The target is thioredoxin from Mycoplasmopsis pulmonis, a member of the family of small proteins that reduce disulfide bonds.

Target sequence: METLLWKDAREKIKKGVNFVEFAAPWCPDCVMMKPVIEQVEQEIKNLNLPVNFYHVNADESGMFRKADAEVAVLRIPTHYIVKDGKQVFIGYEYFPKHILVEKIKELFK

Starting binder, an 88-residue minibinder: NPATLEELKRRAVEAGRLVEDGGADPKEVRRRIMRFGREFFEYLARTDDESEESEALFQIAQFMRKHEKGEATEEERRKFRGYIRFVQ

This is the structural model for those sequences.
């Protein structure tokens, strides 16, 4: 999973299907969810689906807990799925792998 | 060695006792919550276990994190107690 500054990620997600993980190293919930998100990425790659996976530091993004931000990074980790620059899913904190995988797969059916 | 489901059930119950003990050392409570959470989410990532027991442990882990953040409601605590009874 490639780590980007938000200013760079916001340009890259304008095309294709993108999964963006907003997280921080001080966040215990982010640490706990990391192995799940790694397996989501691996499973999507094994399915040969053309999805980009990006990690963005939530503090660096300037959007963490900001009511008027372009992405609602209200709690972390934030699991943000975007197709051609349009939000298709946003979720917070804890998800089983299969739920996140299904959210992505739906975009290719 | 990766934790088994039965080990995780025991650890959830043990951590849950400390969460409910008003006199428990907060540092020990936090340590137990964090250990259980890390082990359970590693298990879930490895196995993708969709059983009722795994779902109960998922709910327990989420509640314990809410408890640590001071965000737990009484309704959530009642559900947590139910999940603990289910995995015992």
């Amino acid at each position: 999973m490639e780590t980007l500054l938000w200013k760079d990620a916001r340009e890259k997600i304008k095309k294709g299907v993108n999964f963006v993980e907003f997280a921080a190293p001080w966040c215990p919930d982010c640490v706990m969810m990391k192995p799940v998100i790694e397996q989501v990425e691996q499973e999507i790659k094994n399915l040969n689906l053309p999805v980009n996976f990006y990690h963005v530091n939530a503090d660096e993004s300037g959007m963490f807990r900001k009511a008027d931000a372009e992405v609602a990074v209200l709690r972390i980790p934030t699991h943000y799925i975007v197709k051609d620059g349009k939000q298709v899913f946003i979720g917070y904190e804890y998800f089983p792998k299969h739920i996140l995988v299904e959210k992505i797969k739906e975009l290719f059916k | 060695n990766p934790a088994t489901l039965e080990e995780l059930k025991r650890r959830a119950v043990e951590a849950g006792r400390l969460v409910e003990d008003g006199g428990a050392d907060p540092k020990e409570v936090r340590r137990r919550i964090m250990r259980f959470g890390r082990e359970f989410f590693e298990y879930l990532a490895r196995t993708d276990d969709e059983s009722e027991e795994s779902e109960a442990l998922f709910q327990i882990a989420q509640f314990m994190r809410k408890h640590e953040k001071g965000e737990a409601t009484e309704e959530e605590r009642r559900k947590f107690r139910g999940y603990i009874r289910f995995v015992q």

The site on the target combines a largely hydrophobic helical surface (Pro28, Met32, Met33, Pro35 and Val36) with a loop carrying Tyr94, Phe95 and Pro96. Around them lie polar and charged residues, including Asp29, Glu43, Arg75, Glu93, Lys97 and His98. The starting binder faced this site with helices 2 and 3 and adjoining loops. All structures were predicted, and effects on binding were computed from them rather than measured.

## Round 1: F41V

With F41V, the prediction was that the binder may well bind far less avidly than the starting design. Phe41, on binder helix 2, had rested against the target's Met32, Met33 and Tyr94, and sulfur-bearing and aromatic side chains are good partners for a phenyl ring. The variant could not be placed reliably on the target. Valine probably lacked the reach and flat surface to join those residues.

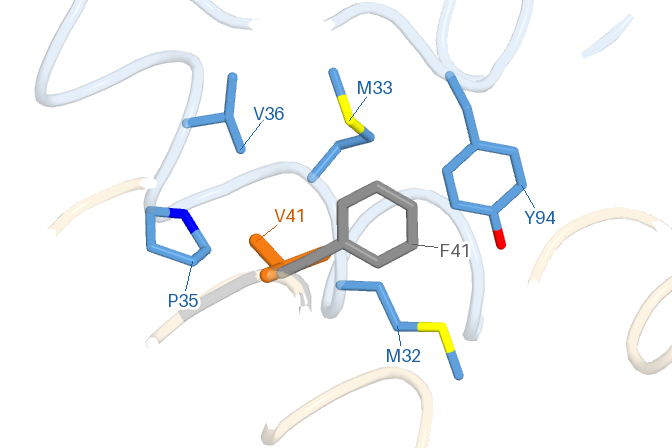
F41V laid onto the earlier pose, with the old side chain gray, the new one orange and target residues, including Met32, Met33 and Tyr94, blue. These views use one predicted model apiece and draw its polar contacts as dashes; the description keeps to bonds found in a majority of the models.

## Round 2: F41L

With F41L installed, the binder was predicted to prove far inferior to the starting design. No dependable complex emerged. Leucine is larger than valine and comfortable in a helix, so the result suggested that hydrophobicity alone could not substitute for the ring beside the target's Met32, Met33 and Tyr94.

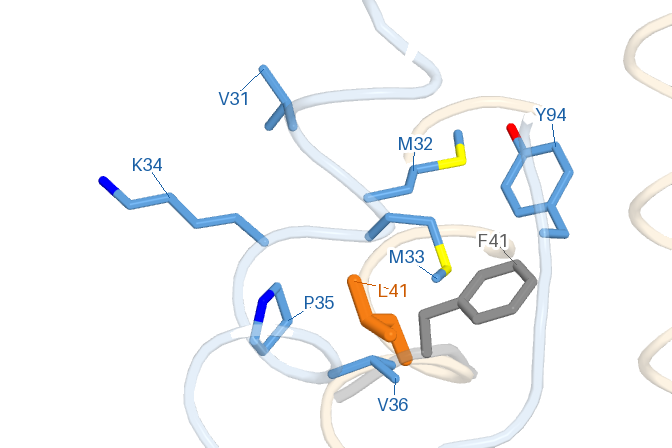
F41L superimposed on the earlier pose, near target Met32, Met33, Val36 and Tyr94.

## Round 3: G37A

G37A was expected to weaken binding greatly. Gly37, on binder helix 2, had only grazed the target's Met32, yet adding a methyl group left the binding mode uncertain. Alanine usually stabilizes a helix relative to glycine, so the likelier problem was a lack of room where this helix approached the target.

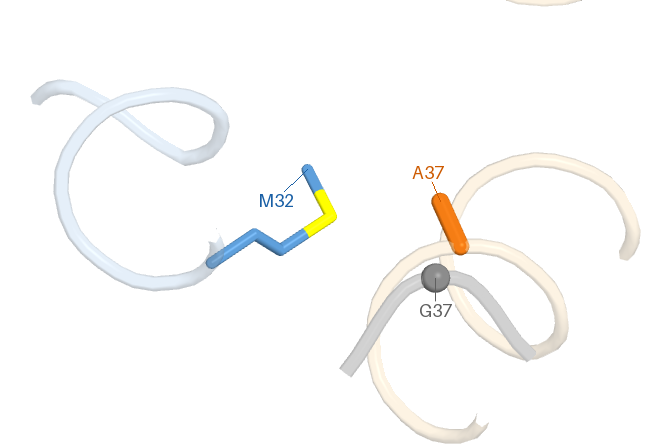
G37A beside target Met32.

## Round 4: E50L

Our model suggested that E50L severely hindered recognition of the target. Glu50, in a binder loop, had lain against the target's His98, and the leucine variant found no convincing position. A polar side chain may suit this edge of the site or the loop itself, although that contact hardly explained so large an effect.

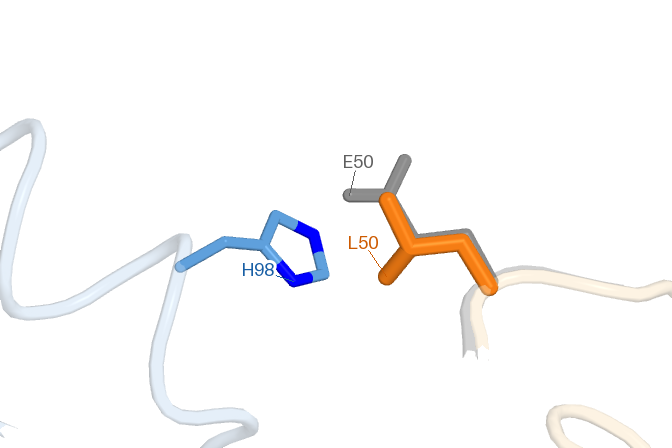
E50L overlaid on the earlier pose, next to target His98.

## Round 5: G37K

With G37K, the modelled binder appeared to bind far less avidly. Glycine's glancing contact with the target's Met32 gave way to a complex too uncertain to interpret. Lysine could in principle pair with the target's Asp29, but taken together with alanine, it pointed to a position with little space for a side chain.

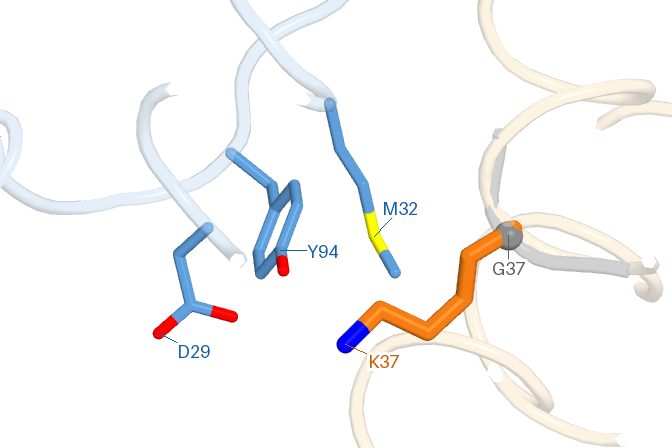
G37K laid onto the earlier pose, with target Asp29, Met32 and Tyr94.

## Round 6: D48Q

With D48Q installed, the binder was computed to be much inferior. Asp48, in the loop after binder helix 2, had leaned on the target's Lys97, whereas the glutamine variant had no well-defined placement. Glutamine is longer and neutral, so it may have lost an attraction to the lysine or disturbed the shape of the loop.

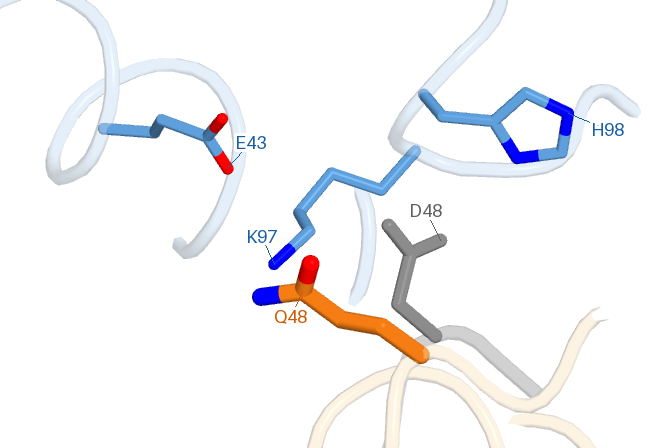
D48Q superimposed on the earlier pose, among target Glu43, Lys97 and His98.

## Round 7: E71Q

E71Q was expected to weaken binding sharply. Glu71, in the loop after binder helix 3, had formed a salt bridge with the target's Arg75, and the variant gave no trustworthy complex. Glutamine keeps nearly the same shape without the charge, which suggested that the charge mattered. It may also have offset repulsion between Arg75 and the binder's nearby Lys69.

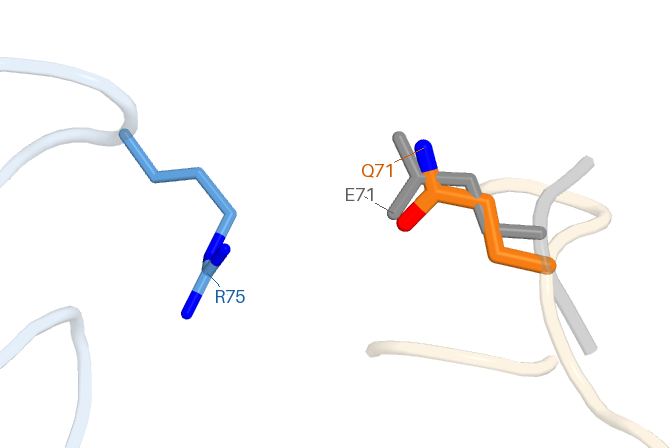
E71Q beside target Arg75.

## Round 8: F41P

Our model suggested that F41P greatly hindered recognition. The ring that had met the target's Met32, Met33 and Tyr94 was gone, and the binder's orientation became unclear. Proline also lacks the amide hydrogen needed within a helix, so distortion of helix 2 may have compounded the loss of packing.

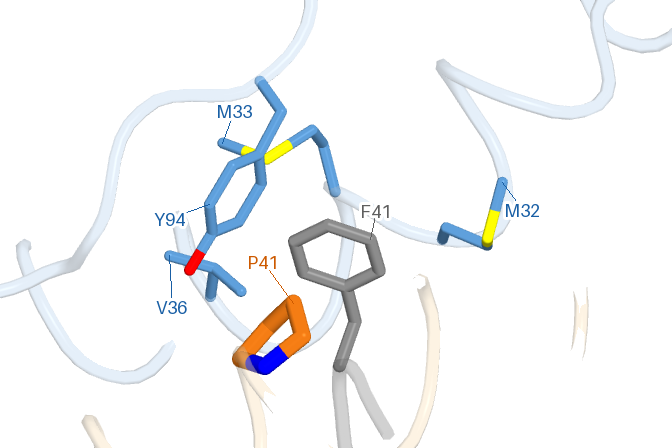
F41P with target Met32, Met33, Val36 and Tyr94.

## Round 9: D48M

With D48M, the binder was predicted to hold the target far less avidly, leaving the starting design as the best design so far. Methionine removed the carboxylate near the target's Lys97, and no reliable arrangement remained. Since polar and nonpolar replacements had both fared badly, aspartate's charge, its shortness or both probably mattered.

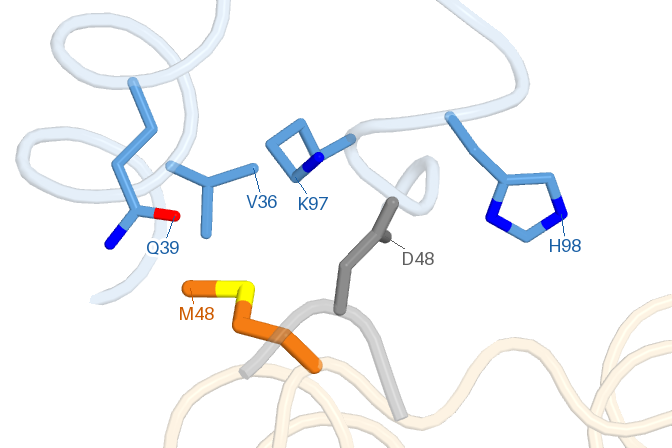
D48M with target Val36, Gln39, Lys97 and His98.

## Round 10: R38V

With R38V installed, the binder was predicted to prove far superior, and it became the best design so far. Arg38, on binder helix 2, had only brushed the target's Met32, and valine made similarly light contact with Val31 and Met32. A turn further along, however, the binder's Glu42 now settled against the target's Pro35. Removing a long, charged side chain beside a hydrophobic surface may have let the helix seat better, since valine's own contacts seemed too slight to explain the gain.

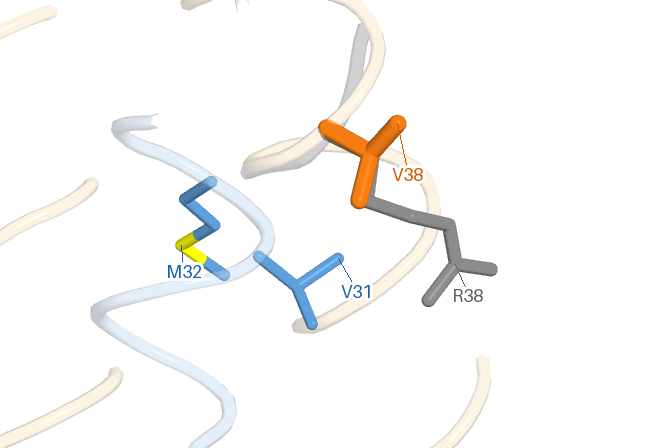
R38V beside target Val31 and Met32.

## Round 11: A45V

A45V was expected to weaken binding greatly relative to the R38V design. Ala45, on binder helix 2, had nestled against the target's Pro35 and Val36, and with valine there was no credible docking. The branched side chain was probably too bulky for a spot that a methyl group already filled.

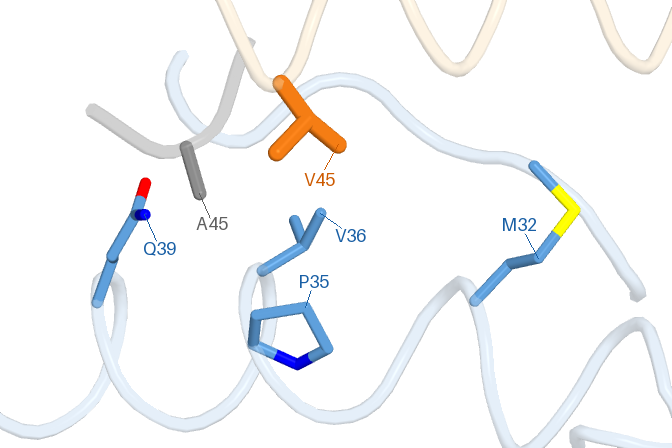
A45V with target Met32, Pro35, Val36 and Gln39.

## Round 12: F41I

Our model suggested that F41I badly hindered recognition. In the R38V design, the binder's Phe41 reached the target's Val36 as well as Met32, Met33 and Tyr94. The isoleucine variant could not be positioned with any certainty, again implying that a branched aliphatic group could not cover the surface the ring did.

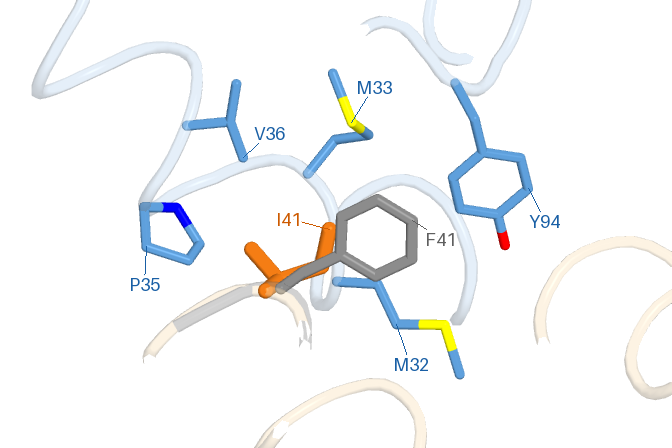
F41I overlaid on the earlier pose, near target Met32, Met33, Val36 and Tyr94.

## Round 13: F58W

With F58W, the modelled binder seemed likely to bind far less avidly than the best design so far. Phe58, on binder helix 3, had lain across the target's Tyr94, Phe95 and Pro96, and tryptophan kept those partners. The differences lay elsewhere. The binder's Asp48 lost its hydrogen bond to the target's His98, traded packing on Lys97 for a salt bridge, and came close to the like-charged Glu43. The binder's Glu50 also left His98, while its Ala45 gained contact with the target's Gln39. The larger ring may have shifted the binder at the neighboring loop's expense.

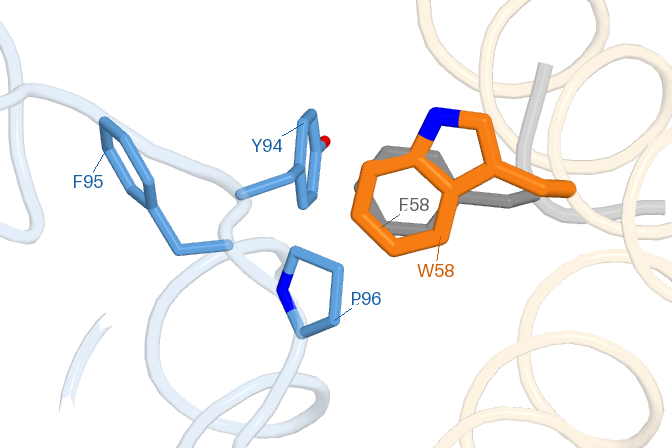
F58W against target Tyr94, Phe95 and Pro96.

## Round 14: Q62V

With Q62V installed, the binder was computed to be superior, and the replacement was carried forward with R38V. At this position on binder helix 3, glutamine and valine both touched the target's Tyr94. The partner was unchanged, so the benefit may have come from offering its aromatic ring a compact, nonpolar neighbor in place of a flexible amide.

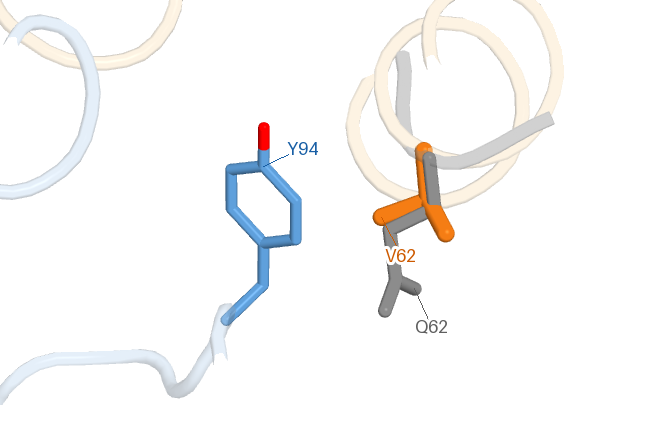
Q62V beside target Tyr94.

## Round 15: L44M

L44M was expected to improve binding, and it joined R38V and Q62V in the best design so far. Like leucine, methionine at this position on binder helix 2 sat against the target's Pro96. Nearby, the binder's Ala45 and Thr47 gained backbone hydrogen bonds to the target's Lys97. The binder's Asp48 lost its packing on Lys97 and its hydrogen bond to His98, and approached the target's negatively charged Glu43. Flexible, unbranched methionine perhaps let the end of the helix settle, with the new hydrogen bonds outweighing those costs.

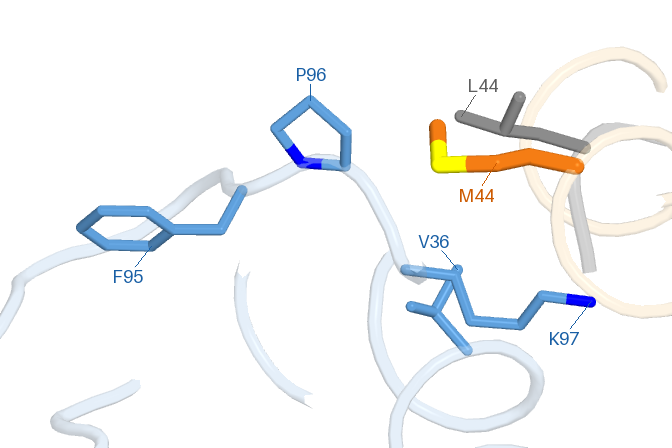
L44M with target Val36, Phe95, Pro96 and Lys97.

## Round 16: R65M

Our model suggested that R65M left recognition about the same, and it was not kept. Arg65, on binder helix 3, had stretched along the target's Pro28, Met32 and Tyr94 and formed a salt bridge with Asp29. Methionine preserved that packing without the bridge, while the binder's Met34 lost touch with Pro28. Arginine's contribution therefore seemed to lie more in packing than in charge.

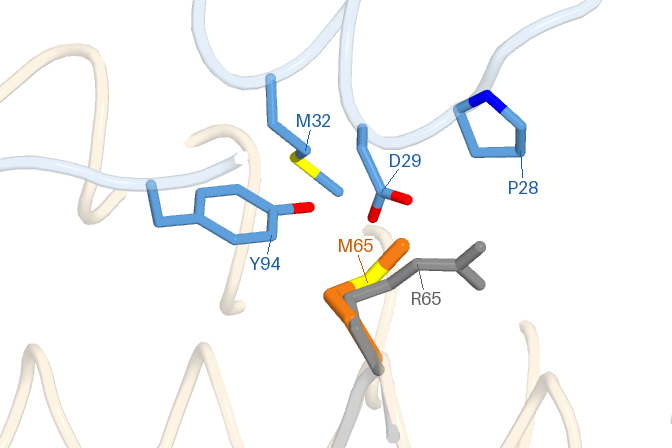
R65M with target Pro28, Asp29, Met32 and Tyr94.

## Round 17: F41L

With F41L, now added to R38V+L44M+Q62V, the binder was predicted to bind far less avidly. Once the ring no longer spanned the target's Met32, Met33, Val36 and Tyr94, the complex was as ill-defined as in round 2. The gains elsewhere had apparently not made phenylalanine dispensable.

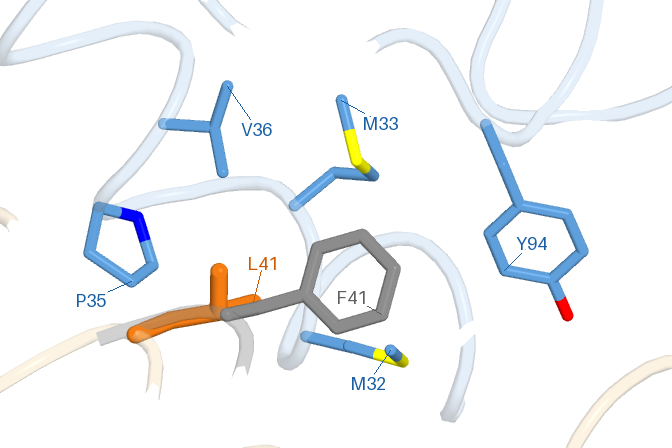
F41L with target Met32, Met33, Pro35, Val36 and Tyr94.

## Round 18: A45Y

With A45Y installed, the binder was predicted to prove far inferior to the best design so far. Tyrosine still touched the target's Pro35 and reached Glu38 and Gln39, but gave up alanine's contact with Val36 and its backbone hydrogen bond to Lys97. The binder's Glu42 also parted from Pro35, its Met44 from Pro96, and its Thr47 from Lys97. The large ring probably propped this end of helix 2 away from the target, in keeping with the size limit that valine had suggested.

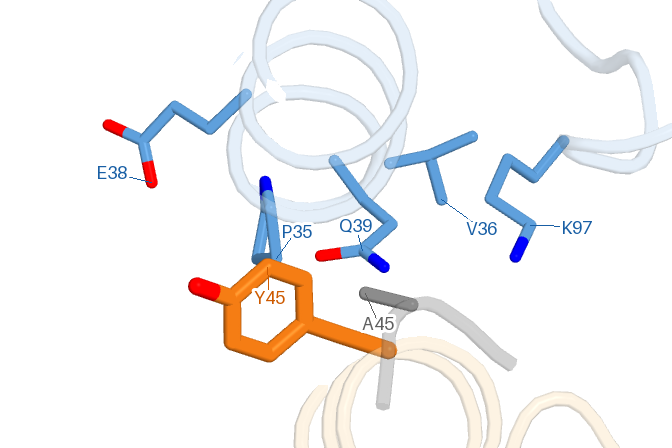
A45Y with target Pro35, Val36, Glu38, Gln39 and Lys97.

## The best design

The best design overall carried R38V+L44M+Q62V. It was predicted to bind far better than the starting design, and its interface was modelled with confidence.

Final sequence: NPATLEELKRRAVEAGRLVEDGGADPKEVRRRIMRFGVEFFEYMARTDDESEESEALFQIAVFMRKHEKGEATEEERRKFRGYIRFVQ

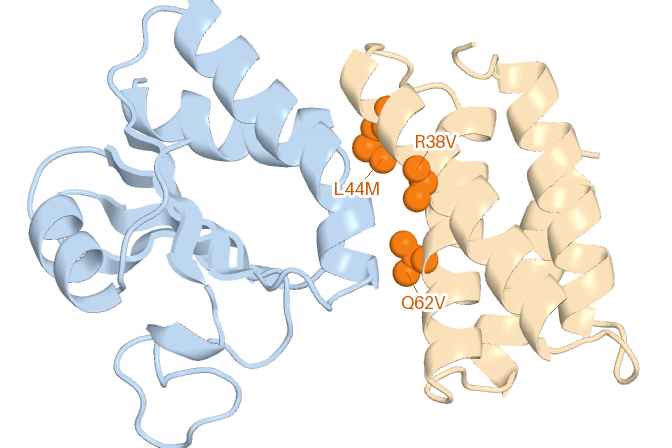
The whole final complex, with the target pale blue, the binder pale orange and the side chains of R38V+L44M+Q62V as orange spheres.

## What this target wants

The predictions favored a hydrophobic center built on the binder's Phe41, against the target's Met32, Met33, Val36 and Tyr94, and on its Phe58, against Tyr94, Phe95 and Pro96. They argued against aliphatic replacements at position 41 and the larger tryptophan at 58. They also favored keeping the binder's Gly37 and Ala45 small, probably so that helix 2 can lie close to the target.

Around that center, the models preferred valine to arginine at binder position 38, valine to glutamine at 62, and methionine to leucine at 44. Position 65 accepted either arginine or methionine, both long enough to pack along the target's Pro28, Met32 and Tyr94.

At the edges, the predictions favored acidic binder loops, with Asp48 paired with the target's Lys97, Glu50 beside His98, and Glu71 paired with Arg75. Every neutral replacement tried at those positions was expected to weaken binding greatly.